# Design review: a minibinder against RuvA

The target is RuvA, a subunit of the Holliday junction branch migration complex, from Pseudomonadota. Its binding site mixes aliphatic side chains, prolines and glycines with charged residues and accessible backbone groups, spread over helices, strands and loops. A binder has to cover the nonpolar parts without leaving polar groups buried and unpaired. The starting point is a 64-residue helical minibinder. All structures and binding outcomes here come from computation, not measurement.

Target sequence: MIGWLSGTVRELDPAGLVIVESGGVGYEIALSLQTLCKLKQGQKAELSIHTYVREDQITLFGFANSAERKLFRKLNTVSGIGARMALNLMSGMSTDELVNAIESSDDIAIARTPGIGKRTAQRLIIELQGKLDAGTTSGGAAISSSNEDVRSALTNLGYKPAQIDAALKKVEPADFETMFRNTLKALG

Starting binder sequence: GEEEEEFKRELREMIEKLERGEHEDIDFESMPAIKAFRPLAKDWAEFDPKQKRIAIGYMKRLLQ

Here is the predicted structure of the unmutated complex.
């Protein structure tokens, strides 16, 4: 299973596919619109990957960070929401908007996504509400207070408090996702 | 449903403005269904022509 990929963006297309070259191999990765728009041909990219395996195909889905990948995986667990529909949700709504809509029971906002009816939006809310932890929120409104959330997440990953504290001193205050990614970089 | 048609209508209007070079004329306050596209429109001037064509193509596929 491929969980993360770093390389050079070689191709992008309107179908939402990117080819990222790493070690002489071109990986074809399916993206949301939001993630696609952050990439430029010739640029280095780092993507969190969900490997999707079927009898006759392997598909890589790419995300800007692990929180988005985790959200995608949770969306894909809902009956009637396949991988393409989960990408459509994440293309038409920001991560924060989608999480907020789920937690506030805003089925109208979710049903705006092409292919998602009211019933499917309501089922999504019922199945996922209360199950989206701090790792799935981007924390767009949570600045500087994210320190404790990052500390908790890294402790759960097995890092020691002294390592975490040292790494956090090197990272500027930001939303949870940005701080978590940058703190992981400092730890590595 | 009606929610999906609202999204598609607003997205079509956004696409038309982007194709005409009028990204600054997009009134997101009157188009709540596509608020998530506000950062894309804000950054639009920094996209090269290939990036613009790819983004528009993806948005058009959402209308399918």
């Amino acid at each position: 299973m491929i969980g993360w990929l770093s390389g050079t963006v070689r191709e992008l297309d309107p179908a939402g596919l990117v080819i990222v070259e790493s070690g002489g191999v071109g990986y074809e990765i399916a993206l949301s619109l939001q993630t696609l728009c952050k990439l430029k041909q010739g640029q280095k990219a780092e993507l969190s990957i969900h490997t999707y395996v079927r009898e006759d195909q392997i598909t890589l889905f790419g995300f800007a960070n692990s929180a988005e990948r985790k959200l995608f995986r949770k969306l894909n667990t809902v009956s009637g929401i396949g991988a393409r529909m989960a990408l459509n949700l994440m293309s038409g709504m920001s991560t924060d908007e989608l999480v907020n809509a789920i937690e506030s029971s805003d089925d109208i906002a979710i049903a705006r996504t092409p292919g998602i009816g009211k019933r499917t939006a309501q089922r999504l809310i019922i199945e996922l509400q209360g199950k989206l932890d701090a790792g799935t929120t981007s924390g767009g409104a949570a600045i500087s207070s994210s320190n404790e959330d990052v500390r908790s997440a890294l402790t759960n990953l097995g890092y020691k408090p002294a390592q975490i504290d040292a790494a956090l001193k090197k990272v500027e205050p930001a939303d949870f996702e940005t701080m978590f990614r940058n703190t992981l970089k400092a730890l590595g | 449903g009606e929610e999906e048609e609202e999204f598609k209508r607003e997205l079509r209007e956004m696409i038309e403005k982007l194709e005409r070079g009028e990204h600054e004329d997009i009134d997101f306050e009157s188009m709540p269904a596509i608020k998530a596209f506000r950062p894309l429109a804000k950054d639009w001037a920094e996209f090269d022509p290939k990036q613009k064509r790819i983004a528009i193509g993806y948005m058009k596929r959402l209308l399918q």

Each candidate is made from the running best, initially the starting binder, and compared with it. Substitutions are always in the binder.

## 1. p.Leu62Phe

What p.Leu62Phe does to predicted binding is leave it about as it is. Leu62, in binder helix 3, lies against target Asn88 and Ser91. Phenylalanine keeps those contacts and also reaches target Pro114. There appears to be room for a ring, but the added contact brings no clear benefit, and leucine stays.

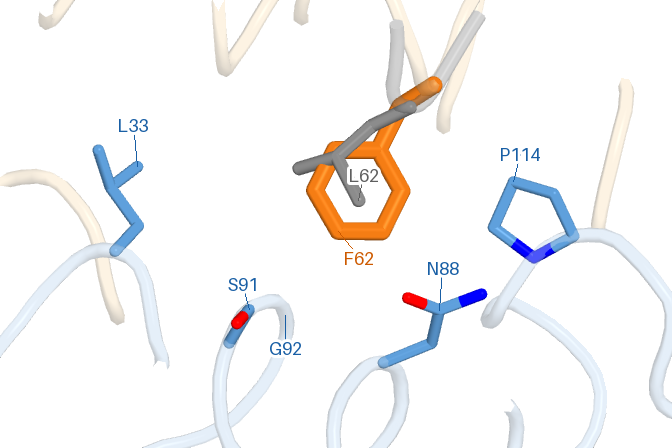
The p.Leu62Phe site, with the old side chain in gray, the new one in orange, and target residues including Asn88, Ser91 and Pro114 in blue. Dashes in these pictures mark polar contacts in a single prediction; a bond that most other predictions lack is treated as absent in the text.

## 2. p.Glu3Pro

The p.Glu3Pro variant, set against the running best, is predicted to be a stronger binder. Glu3, at the start of binder helix 1, touches target Ile108, Ala111 and Arg112 and forms a salt bridge with target Lys118. Proline gives up the salt bridge and keeps the rest.

An exposed ion pair often contributes little, and a compact, uncharged residue may sit more comfortably on this partly nonpolar patch. Proline is also usually tolerated in a helix's first turn, where no backbone NH is needed for helical hydrogen bonding. This candidate becomes the running best.

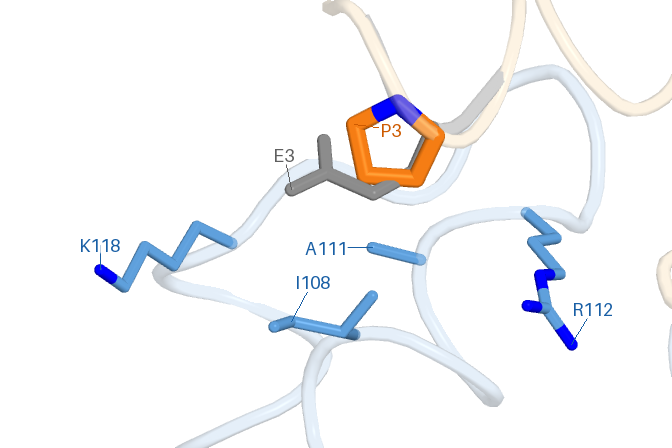
The p.Glu3Pro site with target Ile108, Ala111, Arg112 and Lys118.

## 3. p.Glu4Trp

When p.Glu4Trp is introduced into the running best, modelled binding is greatly weakened. Glu4, in binder helix 1, rests against Pro114 in a target loop, whereas tryptophan contacts target Arg112 instead. The bulky indole may fit poorly beside the loop, or the lost carboxylate may matter; this candidate cannot separate the two. Glu4 is kept.

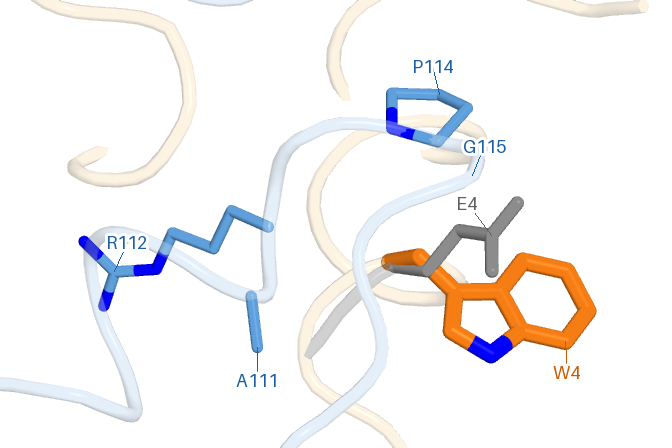
The p.Glu4Trp site with target Ala111, Arg112, Pro114 and Gly115.

## 4. p.Ala36Ser

For p.Ala36Ser, the predicted consequence for complex formation is no real difference. Ala36, in binder helix 2, touches target Met93 and hydrogen-bonds through its backbone to target Gln34. Serine retains the Met93 contact, loses the Gln34 bond and gains one to target Glu97. The exchange of polar interactions plausibly comes out even, and alanine remains.

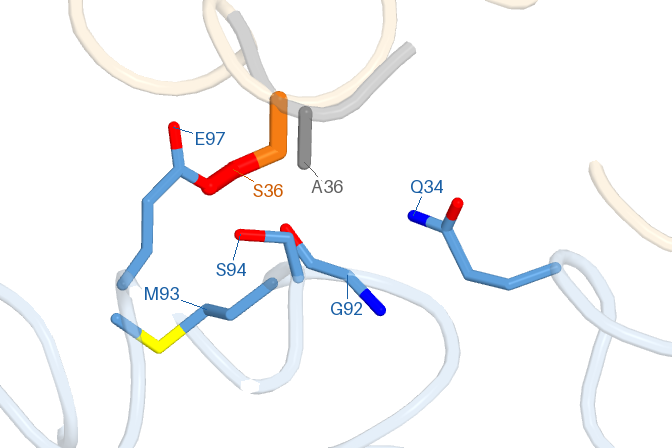
The p.Ala36Ser site with target Gln34, Met93 and Glu97.

## 5. p.Glu4Met

Swap in p.Glu4Met and the binder ends up far weaker in the prediction. Binder Glu4 contacts target Pro114, but the methionine variant cannot be placed reliably on the target, so there are no new contacts to interpret.

Both a flexible and a rigid hydrophobic replacement fare badly here, which suggests that glutamate's polarity or charge matters. Its hydrogen bond to the target Gly115 backbone in the starting model fits that reading, although the bond is not evident in the running best. Glu4 stays.

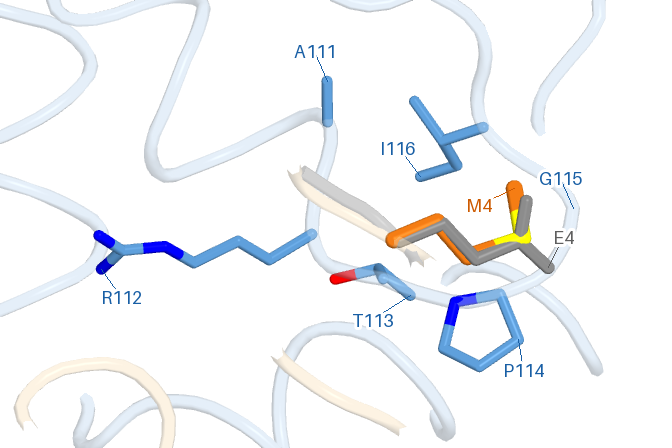
The p.Glu4Met site with the target segment from Ala111 to Ile116.

## 6. p.Leu40Ile

What p.Leu40Ile does to computed binding is strengthen it. At this position in binder helix 2, both isomers contact target Leu33 and Cys37. The differences appear nearby: binder Met59 now meets target Leu33, while binder Tyr58 loses contact with target Leu36.

Isoleucine has the same volume as leucine but branches closer to the backbone. That shape may let helices 2 and 3 settle more snugly around target Leu33. The substitution is carried forward alongside Pro3.

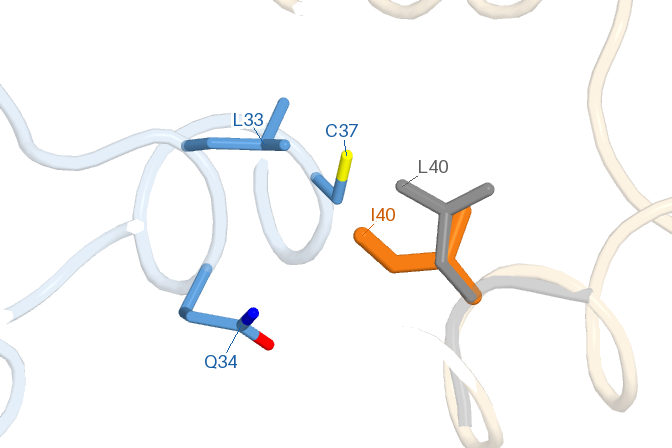
The p.Leu40Ile site with target Leu33, Gln34 and Cys37.

## 7. p.Tyr58Val

The p.Tyr58Val variant, set against the running best, is a weaker predicted binder. Tyr58, in binder helix 3, lies against target Gly16, Ser32 and Leu33, and hydrogen-bonds to target Ser91 and the backbone of target Leu31 and Leu33.

Valine still touches Leu33 and picks up target Pro14, including a hydrogen bond between the backbones. Its short hydrocarbon side chain cannot reproduce tyrosine's polar network, which probably accounts for the loss. Tyrosine is retained.

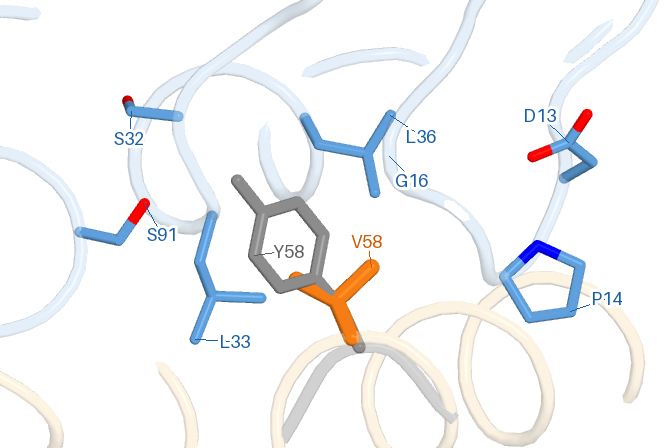
The p.Tyr58Val site with target Pro14, Gly16, Ser32, Leu33 and Ser91.

## 8. p.Asp43Lys

When p.Asp43Lys is introduced into the running best, predicted binding is left essentially unchanged. Neither residue makes a persistent target contact from this position in binder helix 2. The charge reversal presumably lies too far from the target to matter, and it is not adopted.

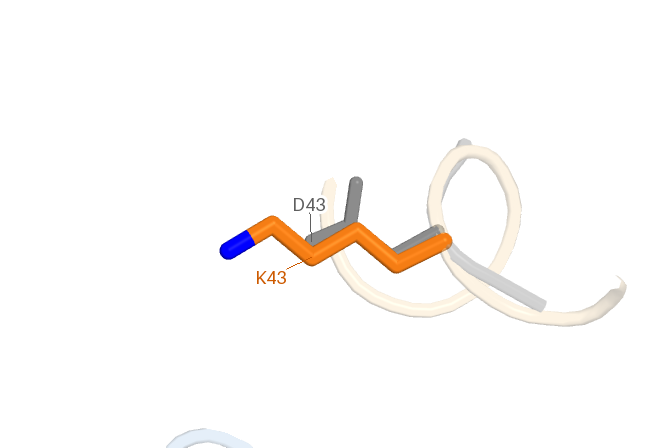
The p.Asp43Lys site, with no target residue near enough to be drawn.

## 9. p.Tyr58Arg

For p.Tyr58Arg, the modelled consequence for complex formation is a large loss. Arginine keeps the hydrogen bond to the target Leu31 backbone and touches target Leu33 and Leu36. It lacks tyrosine's hydrogen bonds to Leu33 and Ser91 and its contacts with Gly16 and Ser32. Elsewhere, binder Ile54 parts from target Pro14, and binder Met59 from target Leu33.

Reach and hydrogen-bond donors alone seem insufficient. Stripping water from a charged group and disturbing neighbouring contacts could explain why arginine costs more than valine. Tyr58 stays.

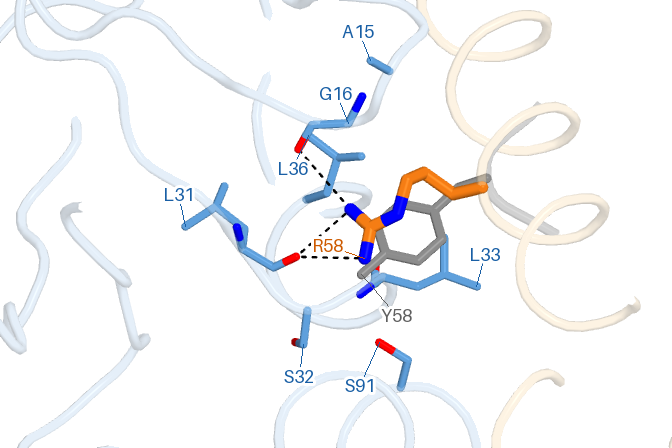
The p.Tyr58Arg site with target Gly16, Leu31, Ser32, Leu33, Leu36 and Ser91.

## 10. p.Pro3Ala

Swap in p.Pro3Ala and the design is expected to bind much like the running best. Alanine touches target Ile108, Ala111 and Arg112, just as proline does. The earlier gain at binder position 3 therefore probably comes from replacing glutamate with something small and neutral, with no special need for proline's ring. The running best keeps Pro3.

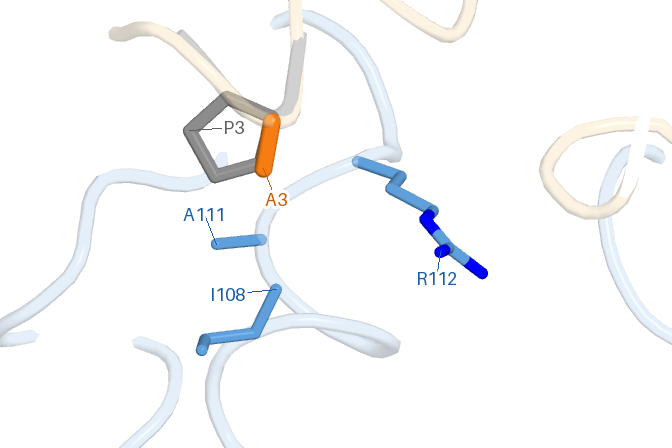
The p.Pro3Ala site with target Ile108, Ala111 and Arg112.

## 11. p.Ile40Tyr

What p.Ile40Tyr does to predicted binding is weaken it severely. Binder Ile40 sits against target Leu33 and Cys37, while the tyrosine variant yields no trustworthy bound arrangement. A long, rigid phenol may be too large for the space between the helices, though no contacts are available to confirm this. Isoleucine is kept.

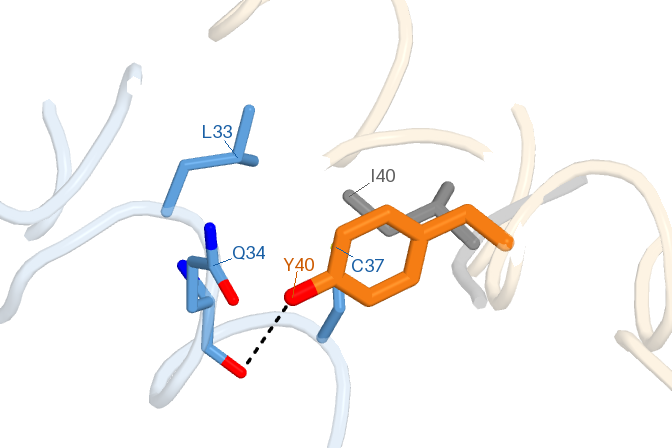
The p.Ile40Tyr site with target Leu33, Gln34 and Cys37.

## 12. p.Phe47Leu

The p.Phe47Leu variant, set against the running best, is computed to be a much weaker binder. Phe47, in the binder loop between helices 2 and 3, rests on target Cys37, which leucine only grazes. Binder Tyr58 regains contact with target Leu36, but this does not rescue the candidate.

Aromatic rings interact favorably with sulfur, and leucine has less reach and no flat face. Hydrophobicity alone appears insufficient here, and Phe47 remains.

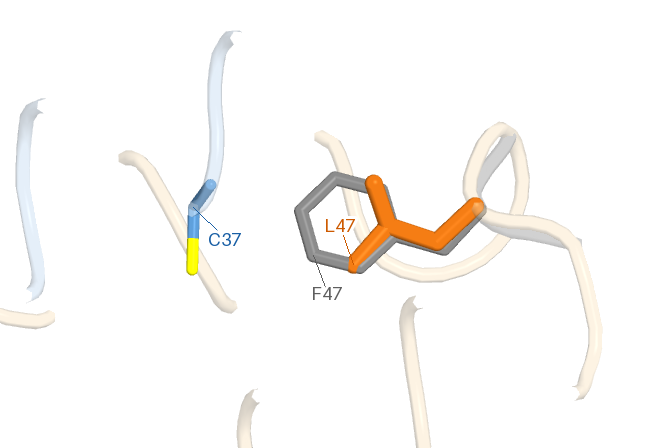
The p.Phe47Leu site with target Cys37.

## 13. p.Lys50Arg

When p.Lys50Arg is introduced into the running best, modelled binding stays about the same. Lys50, in binder helix 3, hydrogen-bonds to target Gln41, and so does arginine. Either long, positively charged donor seems adequate, and lysine is left in place.

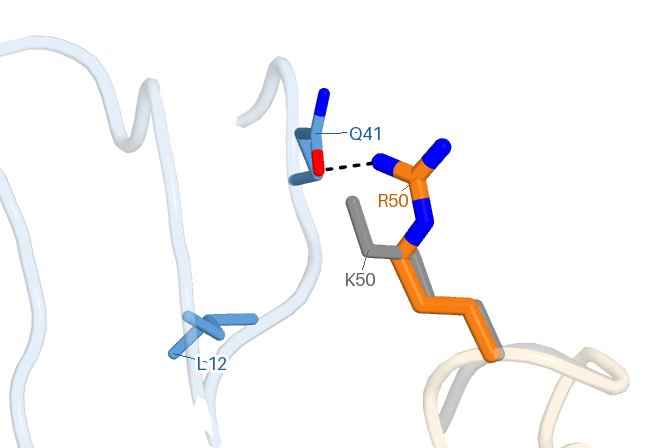
The p.Lys50Arg site with target Leu12 and Gln41.

## 14. p.Asp48Glu

For p.Asp48Glu, the expected consequence for complex formation is no appreciable change. Asp48, in a binder loop, only brushes target Lys40, and the longer glutamate finds no lasting partner. The salt bridge between binder Lys35 and target Glu97 also disappears, suggesting that it contributes little. The substitution is not carried forward.

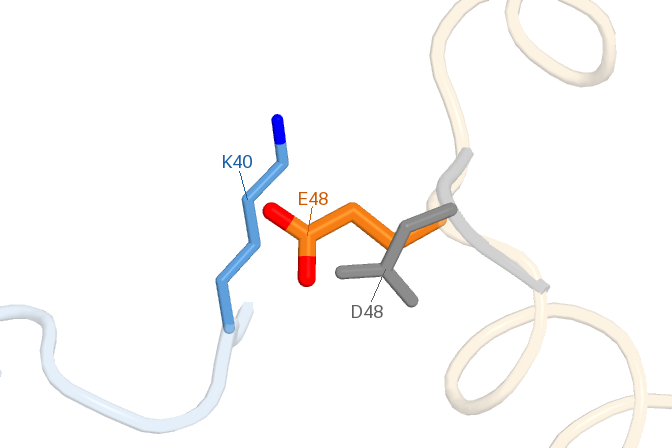
The p.Asp48Glu site with target Lys40.

## 15. p.Ile40Phe

Swap in p.Ile40Phe and the binder ends up with far weaker predicted binding. Phenylalanine keeps isoleucine's contacts with target Leu33 and Cys37 and adds target Gln34, while binder Tyr58 regains target Leu36. However, binder Ala36 loses its backbone hydrogen bond to Gln34, binder Gln51 loses its bond to the target Leu39 backbone, and binder Lys35 loses its salt bridge with target Glu97.

Together with the tyrosine result, this suggests that a ring at position 40 fits only by displacing its surroundings, with or without a hydroxyl. Ile40 stays.

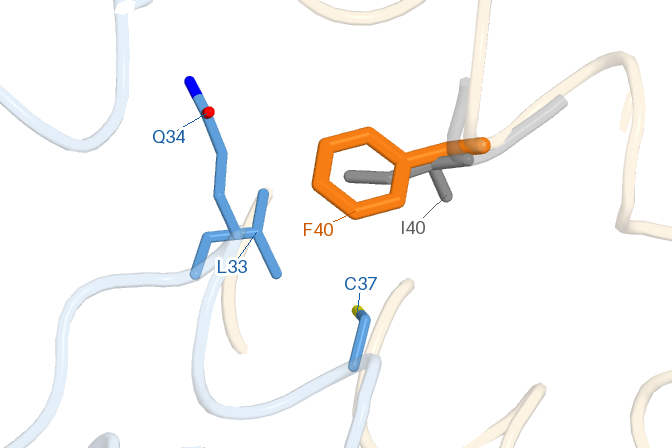
The p.Ile40Phe site with target Leu33, Gln34 and Cys37.

## The resulting design

The overall best design is p.Glu3Pro/p.Leu40Ile. It is predicted to bind far better than the starting binder, and its interface is modelled with confidence.

Final binder sequence: GEPEEEFKRELREMIEKLERGEHEDIDFESMPAIKAFRPIAKDWAEFDPKQKRIAIGYMKRLLQ

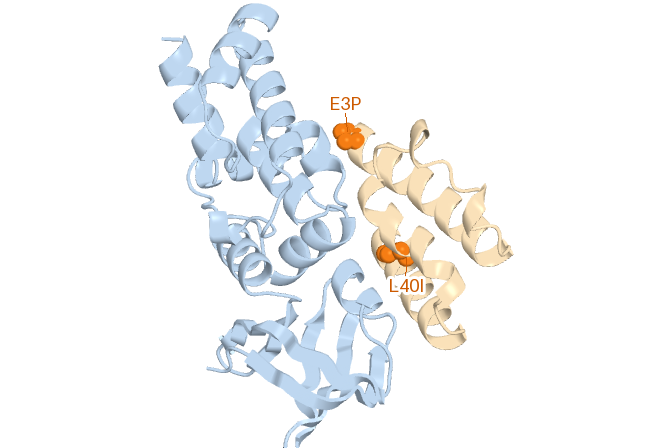
The whole final complex, with the target in pale blue, the binder in pale orange, and the side chains changed by p.Glu3Pro/p.Leu40Ile as orange spheres.

## What RuvA asks of a binder

The predictions favor a closely fitted set of side chains around target Leu33 and Cys37. Binder position 40 does best with isoleucine, ahead of leucine and far ahead of the aromatics tried. Position 47 favors phenylalanine's ring over leucine, and position 58 favors tyrosine, which combines a flat nonpolar surface with hydrogen bonds to the target backbone and Ser91. Binder Phe7, Phe37 and Ile54 also supply nonpolar contacts, although their importance is untested.

In binder helix 1, the predictions favor a small neutral residue at position 3 and glutamate at position 4, beside target Pro114. Binder positions 36, 43, 48, 50 and 62 each tolerate the substitution tried, without predicted gain.

On this computed evidence, the changes to avoid are large hydrophobic residues at binder position 4, rings at 40, a smaller aliphatic residue at 47, and short or positively charged replacements at 58. Preserving the fit and the surrounding hydrogen bonds appears more valuable than adding contacts through bulk.